A binder at this site on the DUF302 domain-containing protein from Litorimonas faced a largely helical surface on which a few nonpolar side chains lay among lysines, arginine and glutamates. The chemical problem was to cover the former while accommodating the charges around them. All structures and binding outcomes described here were computed, and none was measured.

The target sequence was: MKYLYTTLCLAALVSACSPSDTAQQTNLAAASTNIMTTNASFDTVETNLRQALQKRNLKLFTVVDHGEGAKSVGMDIGQSKLFIFGNPKSGTPLMMESREMGLELPMKILVFENKQGEIGLRRTDIKALSDEYSLTDQAERIQKIDMTLSAISEEAVSGSQ

The starting design, an 84-residue minibinder, was: QAALEGYSPLERRQFAAYRRLKREHPEAFQRVAAFAPGGAAFFDDDIDIDDVDFFKDVFYLALRRGELGDEDREAFAEFARGFQ

This is the structural model for those sequences.
Amino acid sequence: MKYLYTTLCLAALVSACSPSDTAQQTNLAAASTNIMTTNASFDTVETNLRQALQKRNLKLFTVVDHGEGAKSVGMDIGQSKLFIFGNPKSGTPLMMESREMGLELPMKILVFENKQGEIGLRRTDIKALSDEYSLTDQAERIQKIDMTLSAISEEAVSGSQ
Amino acid sequence: QAALEGYSPLERRQFAAYRRLKREHPEAFQRVAAFAPGGAAFFDDDIDIDDVDFFKDVFYLALRRGELGDEDREAFAEFARGFQ
């Protein structure tokens, strides 16, 4: 299978450690970053992201167009849009434990053009927020949200082929 | 299941794909489910369509990360077709 061969090549490229003890850690590090880059166009990533949200019935509350904001004051940061989305079923329990999480929610994904002209994606780091707000009763919910955000981010940059 | 009343035809097919994998290929199911929070117990009792969709996310994350071997390829292909 070409996918297995490609996977082995990727493991060889990033394997500086013992495969048995670090294979899952290596895969998690490669796949669990909150920041990704891609050769796909901005419009492709935005289209894929909107589809990934819609098929999960996640409400897109608003999109902040930072790129247009910059142009409105005579500056240029390339394309940059902040997608603000969520589901009250997921967010409300976090705010029940800490009302101040309302500053950090809803969840967000930024799609942007970096200084090198590459398209990047950065999303809410819900695990870091859980630590910052001491959300001790939400471990499984935090992990589920993080995995869902990872799935959405990967679909946005890779498409649903 | 009574919860299927009110689901769209697509959602019913997704539920069926999930249940078939769990029933007919329990070892393949377990290998995917092990990546969920708390492991496979996450998918015990009283699941709904949101949980089925989450299982699908876990599956594709594990697949893309090379965490699923070839031994269950046919079972996984059948499962994936339910989510077309």

The first round swapped F to Y at position 35, in the binder's second helix, and D to H at position 53, in its fourth. F35 had grazed target Q24 and M147, and D53 had grazed target R56. According to the prediction, the variant bound better than the start, and both swaps were carried forward. Y35 packed against target L28, while H53 lay loosely beside target K55, R56 and N57. The added nonpolar contact may have helped, although the two swaps were not separated.

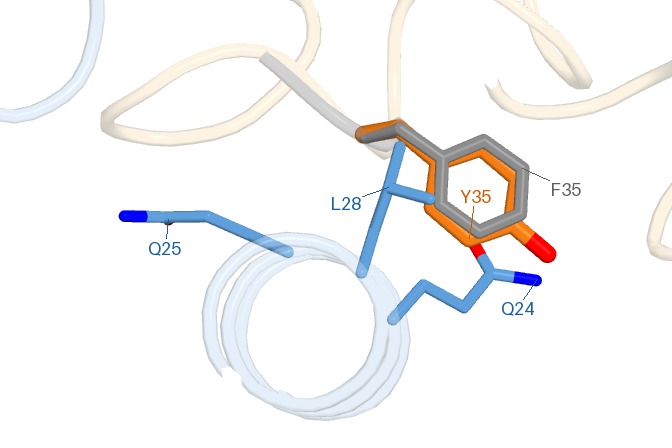
F to Y at position 35 near target Q24, Q25 and L28, with the old binder laid onto the new pose, the old side chain gray, the new one orange and target residues blue. The close-ups each come from a single predicted structure, whose polar contacts are dashed; the discussion ignores those that don't recur across predictions.

The second round swapped P to Q at loop position 37 and R to Q at position 65, in the fourth helix. P37 had rested on target E140, Q143 and K144, while R65 had paired with target E154 and both packed on and hydrogen-bonded to the backbone at L28 and A31. Modelled with the target, the variant seemed a weaker binder than the best design so far. The pose shifted, Q37 retained only target Q143, and Q65 found no steady partner, perhaps lacking arginine's reach.

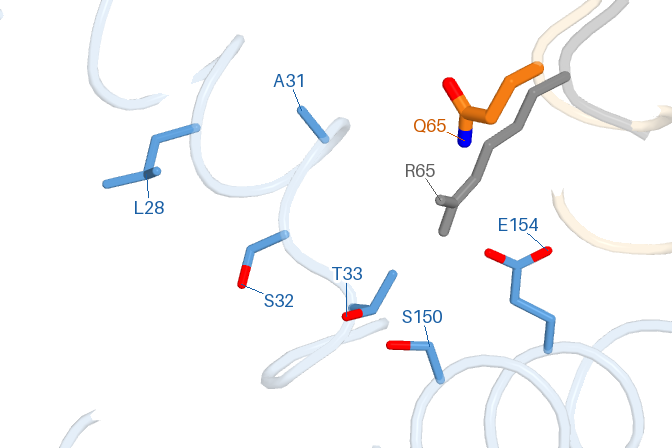
R to Q at position 65, with target L28, A31 and E154.

Next came A to V at position 34, in the second helix, and F to L at position 54, in the fourth. A34 had made no steady contact, whereas F54 had lain against target K144 and M147. The computed call was far worse, and no reliable pose emerged. Leucine may have covered the methionine and the lysine's hydrocarbon stem less well than a flat ring, but the valine could also have contributed.

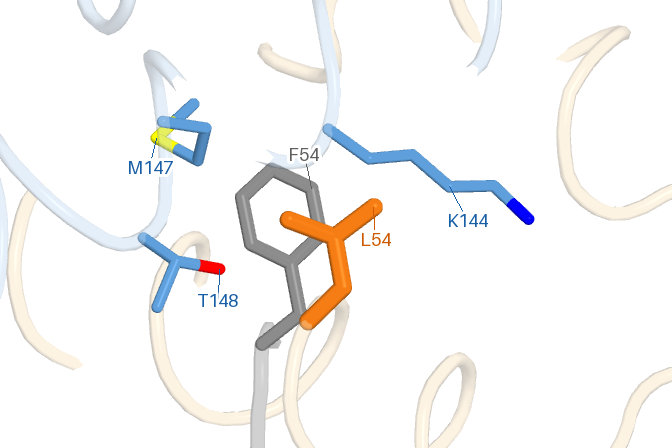
F to L at position 54, with target K144, M147 and T148.

The fourth round altered the fourth helix, with D to Q at position 50 and L to I at position 61. D50 had formed a salt bridge with target K89, and L61 had packed on target M147, S150 and A151. Together the swaps were predicted to undermine the interaction. In a shifted pose, Q50 hydrogen-bonded to target R56, N57 and N87, and I61 touched only M147. These bonds apparently did not repay the lost ion pair and reduced packing.

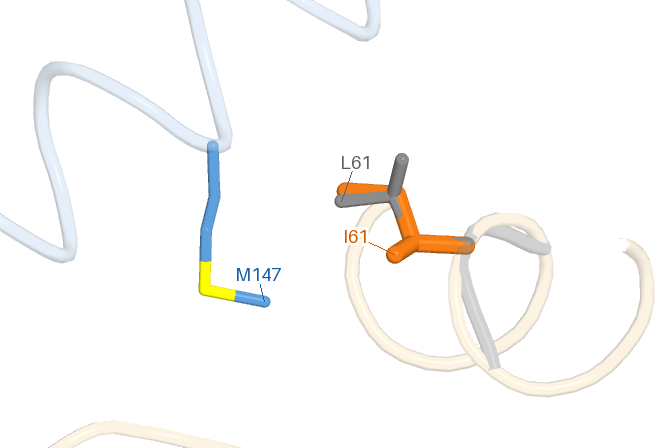
L to I at position 61 near target M147, with the old binder laid onto the new pose.

The fifth round swapped Y to L at position 35 and F to Y at position 54, residues that had packed on target L28 and on target K144 and M147, respectively. The prediction was for far poorer binding than the best design so far, and the complex could not be modelled with confidence. A hydroxyl at 54 might have been hard to accommodate against a nonpolar surface, though its effect was not isolated.

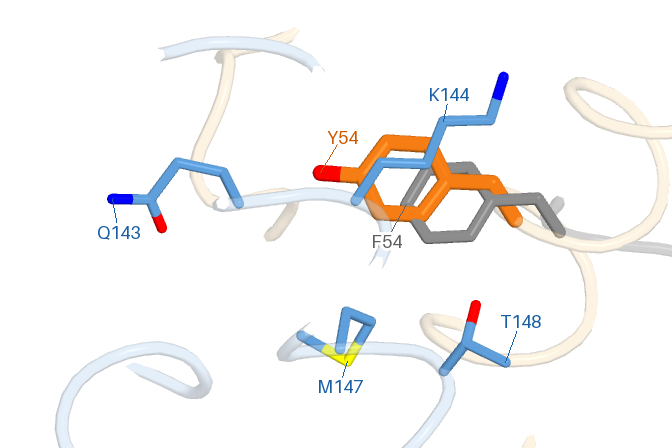
F to Y at position 54, with target Q143, K144, M147 and T148.

Y to L at position 35 was then paired with G to E at loop position 38. Y35 had covered target L28, and G38 had just brushed target E140. In the model, this variant appeared a far weaker binder, again without a dependable pose. Glutamate could have repelled E140 or strained a loop suited to glycine. The leucine, shared with the previous round, was also suspect.

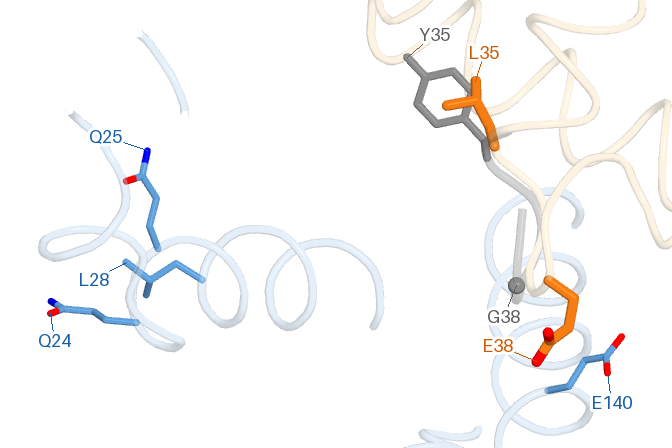
Y to L at position 35 and G to E at position 38, with target Q24, L28 and E140.

The seventh round swapped R to G at position 64 and R to N at position 65, both in the fourth helix. Each arginine had paired with target E154; R64 had also reached target G159 and Q161, and R65 target L28 and A31. The predicted verdict was worse. Neither replacement held a steady contact, the pose moved, and binder Y35 left target L28. This end of the helix probably needed some hold on the target.

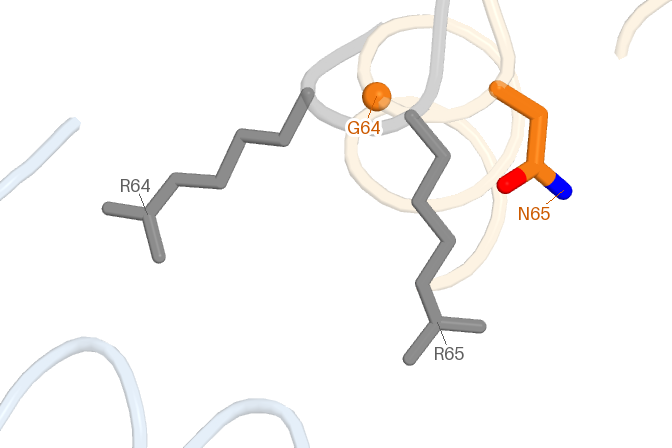
R to G at position 64 and R to N at position 65, with the old binder laid onto the new pose and no target residue close enough to draw.

The eighth round swapped K to Y at position 56, in the fourth helix, and Q to D at the terminal position 84. K56 had paired with target E155 but sat close to the like charges of target K55 and R56, while Q84 had barely reached target Q161. With these swaps, the computed interaction was greatly reinforced, and both were kept. Y56 packed on target K55 and R56 and hydrogen-bonded to K55, whereas D84 made no steady contact. Replacing a repelled charge with a ring that could lie along basic side chains was the likeliest explanation, though not an isolated one.

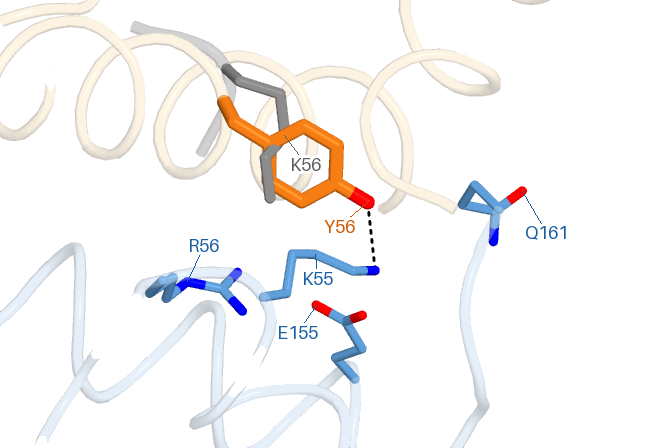
K to Y at position 56, with target K55, R56 and E155.

The ninth round swapped D to N at position 57, in the fourth helix, and L to F at position 61. D57 had formed a salt bridge with target R56, hydrogen-bonded to T148 and packed on A151; L61 had covered target M147, S150 and A151. The variant was predicted to bind far worse than the best design so far. N57 made hydrogen bonds but no ion pair, and F61 extended to target E154, while binder Y56 lost its packing on target K55 and R56. Either the missing charge or the added bulk could have unsettled the fit.

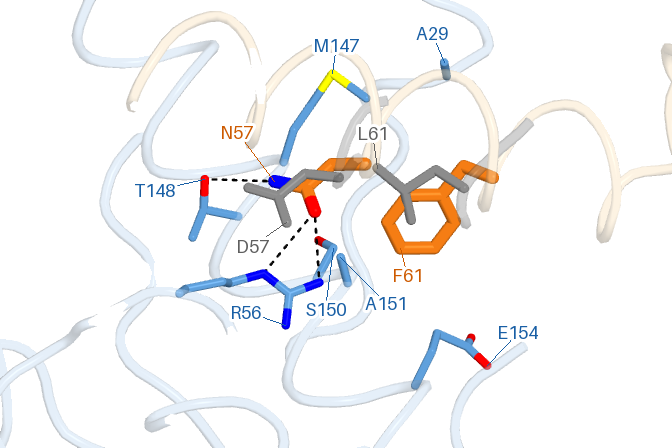
D to N at position 57 and L to F at position 61, with target R56, M147, T148, A151 and E154.

Then came D to H at position 57 and Y to S at position 60, a turn further along. D57 had bridged target R56 and T148, and Y60 had packed on target A151, E154 and E155 and hydrogen-bonded to the G159 backbone. The modelled variant seemed a much weaker binder, and its placement was uncertain. Losing both a carboxylate and a broad aromatic surface plausibly removed too much of the interface.

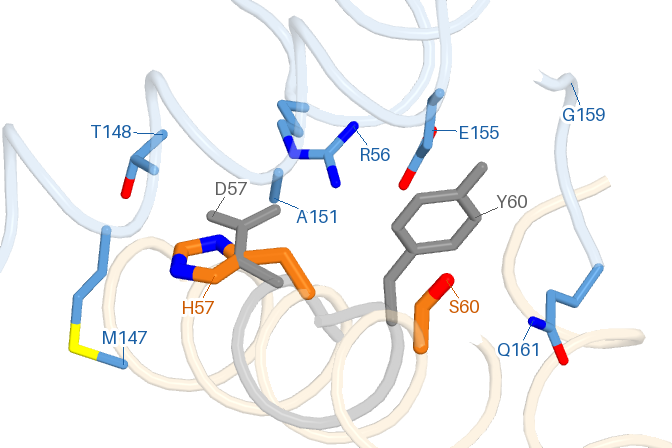
D to H at position 57 and Y to S at position 60, with target R56, T148, A151 and E155.

The eleventh round combined A to V at position 34, which had no steady partner, with L to Q at position 61, which had sat on target M147, S150 and A151. The call from the prediction was far worse. V34 remained out of contact, and Q61 kept target S150 and A151, hydrogen-bonding to the latter's backbone, but lost M147. A polar amide was probably poor cover for methionine, although valine's share was unknown.

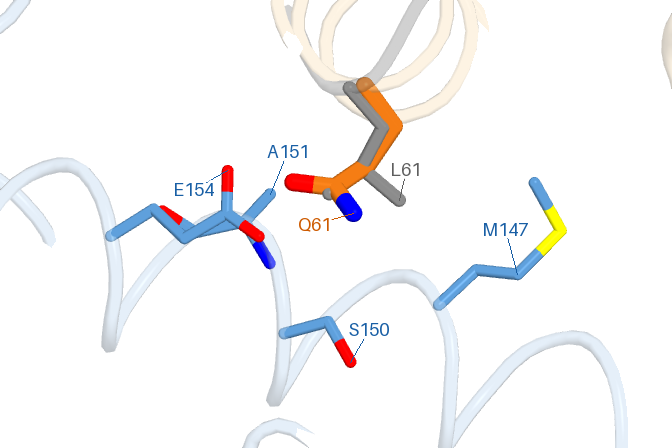
L to Q at position 61, with target M147, S150, A151 and E154.

The twelfth round swapped Y to H at position 35 and D to E at position 50, whose old side chains had met target L28 and K89, respectively. The swaps left the predicted interaction essentially undisturbed and were not adopted. H35 merely grazed target M147, while E50 kept the K89 salt bridge, packed on that lysine and hydrogen-bonded to target N87. Position 50 seemed to tolerate either acid, and tyrosine at 35 appeared dispensable.

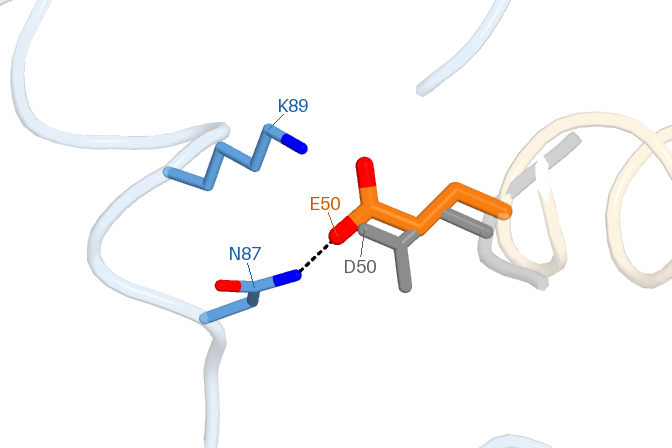
D to E at position 50, with target N87 and K89.

The thirteenth round swapped G to H at position 39, in the third helix, and D to L at position 57. G39 had lacked steady contacts, whereas D57 had engaged target R56, T148 and A151. According to the prediction, binding was far worse, with no trustworthy pose. Leucine could supply neither the salt bridge nor the hydrogen bond. Every replacement of D57 thus pointed to a need for its charge, though each came with a second swap.

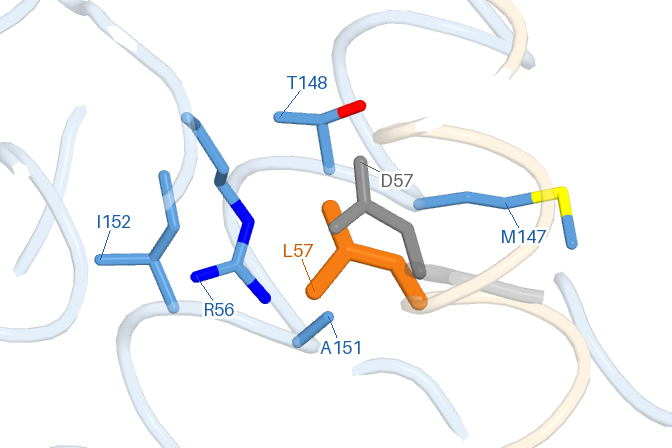
D to L at position 57 near target R56, T148 and A151, with the variant laid onto the earlier design's pose.

Next were R to S at position 64 and R to Y at position 65. In the best design so far, R64 had hydrogen-bonded to target S158 and R65 had paired with target E154. Modelled in complex, the variant seemed no different as a binder, and it was set aside. S64 hydrogen-bonded to target Q161, and Y65 packed on target L28. Unlike the earlier glycine and asparagine, both stayed in contact, suggesting that positive charge was not essential here.

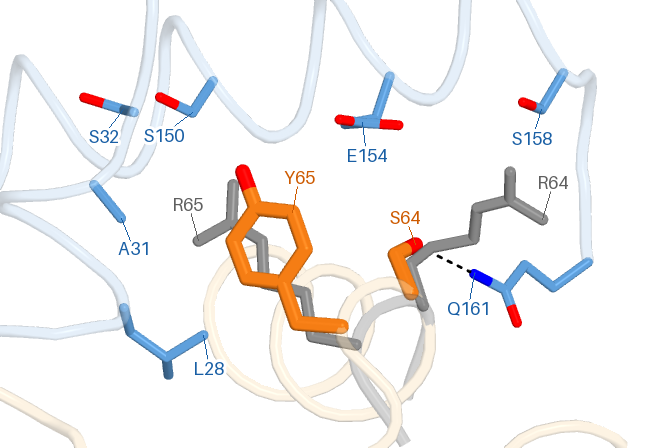
R to S at position 64 and R to Y at position 65, with target L28, E154, S158 and Q161.

The fifteenth round swapped D to A at position 51 and L to A at position 61, both in the fourth helix. D51 had formed a salt bridge with target K144, and L61 had packed on target M147, S150 and A151. The computed verdict was far worse. Neither alanine kept a steady contact, and binder R65 lost its pairing with target E154. A methyl group at 61 was probably too small, and the lost acid may have added to the cost.

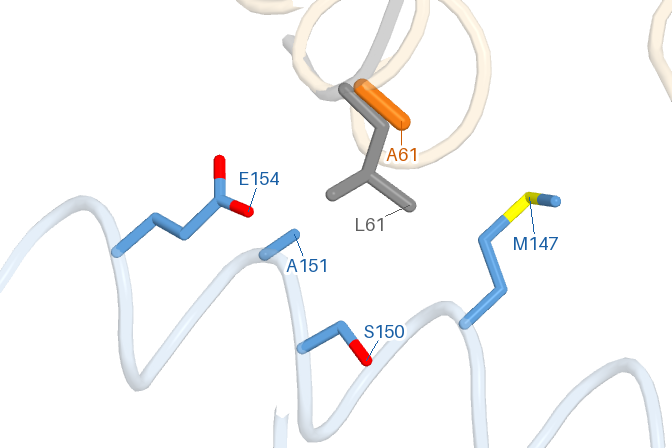
L to A at position 61, with target M147, S150, A151 and E154.

The sixteenth round swapped Y to V at position 35, which had rested on target L28, and R to N at position 64, which had hydrogen-bonded to target S158. These swaps were predicted to reinforce the interaction, and both were carried forward. V35 still packed on target L28, N64 hydrogen-bonded to target E154, and binder Y56 gained a hydrogen bond to target E155. The smaller side chains may have eased the fit, but the contacts did not explain why valine was tolerated at 35 when both leucine variants had fared badly.

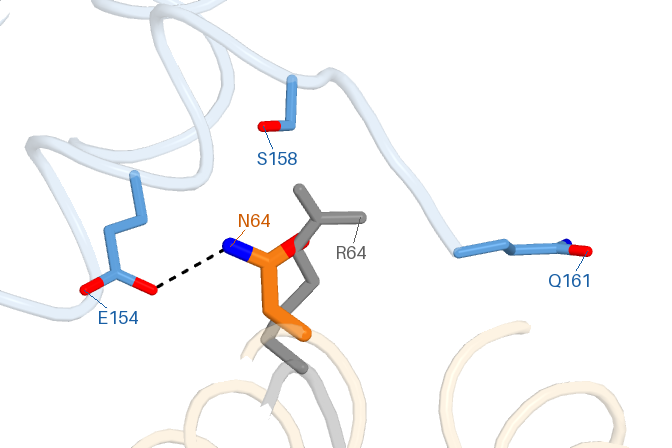
R to N at position 64, with target E154, S158 and Q161.

The seventeenth round swapped L to N at position 10, in the first helix, and Y to S at position 56. L10 had only skimmed target Q54, while Y56 had hydrogen-bonded to target K55 and E155 and packed on R56 and E155. The variant was expected to bind worse than the best design so far. Neither new residue held a steady contact. Since serine was also uncharged, the result suggested that tyrosine had offered more than relief from repulsion.

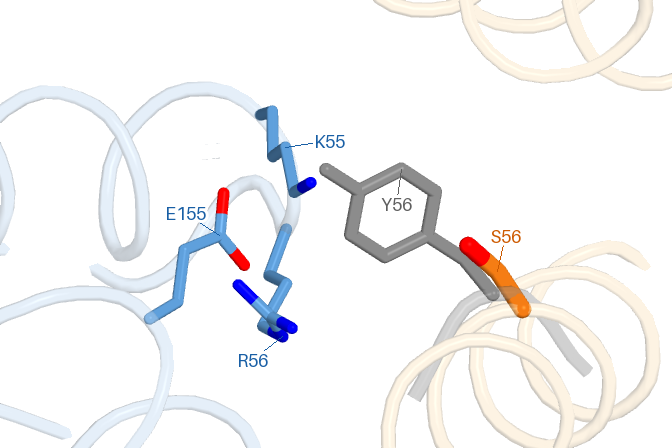
Y to S at position 56, with target K55, R56 and E155.

The eighteenth round swapped F to N at position 54 and N to R at position 64. F54 had packed on target K144 and M147, and N64 had hydrogen-bonded to target E154. In the modelled complex, the variant seemed a weaker binder. N54 kept target K144 but lost M147, while R64 paired with target E154 and hydrogen-bonded to S158. The new salt bridge apparently did not offset the missing ring, although the return to arginine may itself have been a cost.

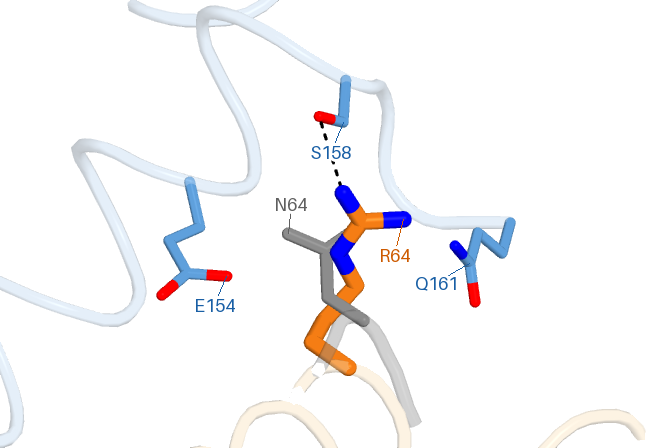
N to R at position 64, with target E154, S158 and Q161.

The best design overall came from the sixteenth round and differed from the start at V35, H53, Y56, N64 and D84. Its interface was modelled confidently, and it was predicted to bind far better than the starting design.

Its sequence was: QAALEGYSPLERRQFAAYRRLKREHPEAFQRVAAVAPGGAAFFDDDIDIDDVHFFYDVFYLALNRGELGDEDREAFAEFARGFD

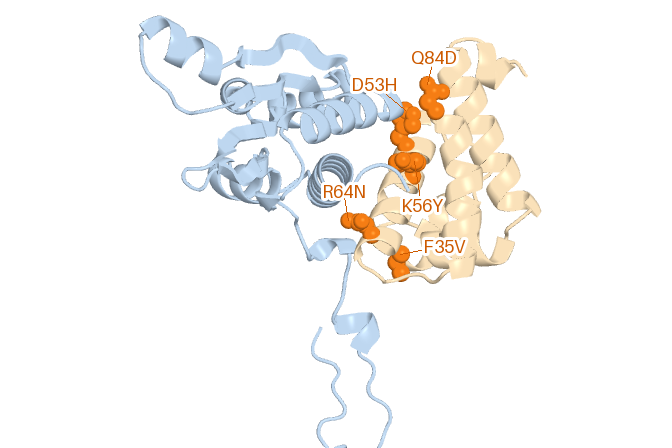
The whole final complex, with the target pale blue, the binder pale orange and the side chains that differ from the start shown as orange spheres.

Although swaps were always tested in pairs, the predictions favored an interface carried by the binder's fourth helix. At its center they favored F54 against target K144 and M147, L61 over target M147, S150 and A151, and an aspartate at 57 between target R56 and T148. Around this core they favored tyrosine at 56 beside target K55, R56 and E155, tyrosine at 60 along target E154 and E155, and an acid at 50 facing target K89. The margins were more permissive, accepting valine, tyrosine or histidine at 35, a small polar residue at 64, and arginine or tyrosine at 65. The things to avoid, on these predictions, were a positive charge at 56, a neutral residue at 57, changes in size, shape or polarity at 54 and 61, and side chains at 64 and 65 that left both out of touch with the target.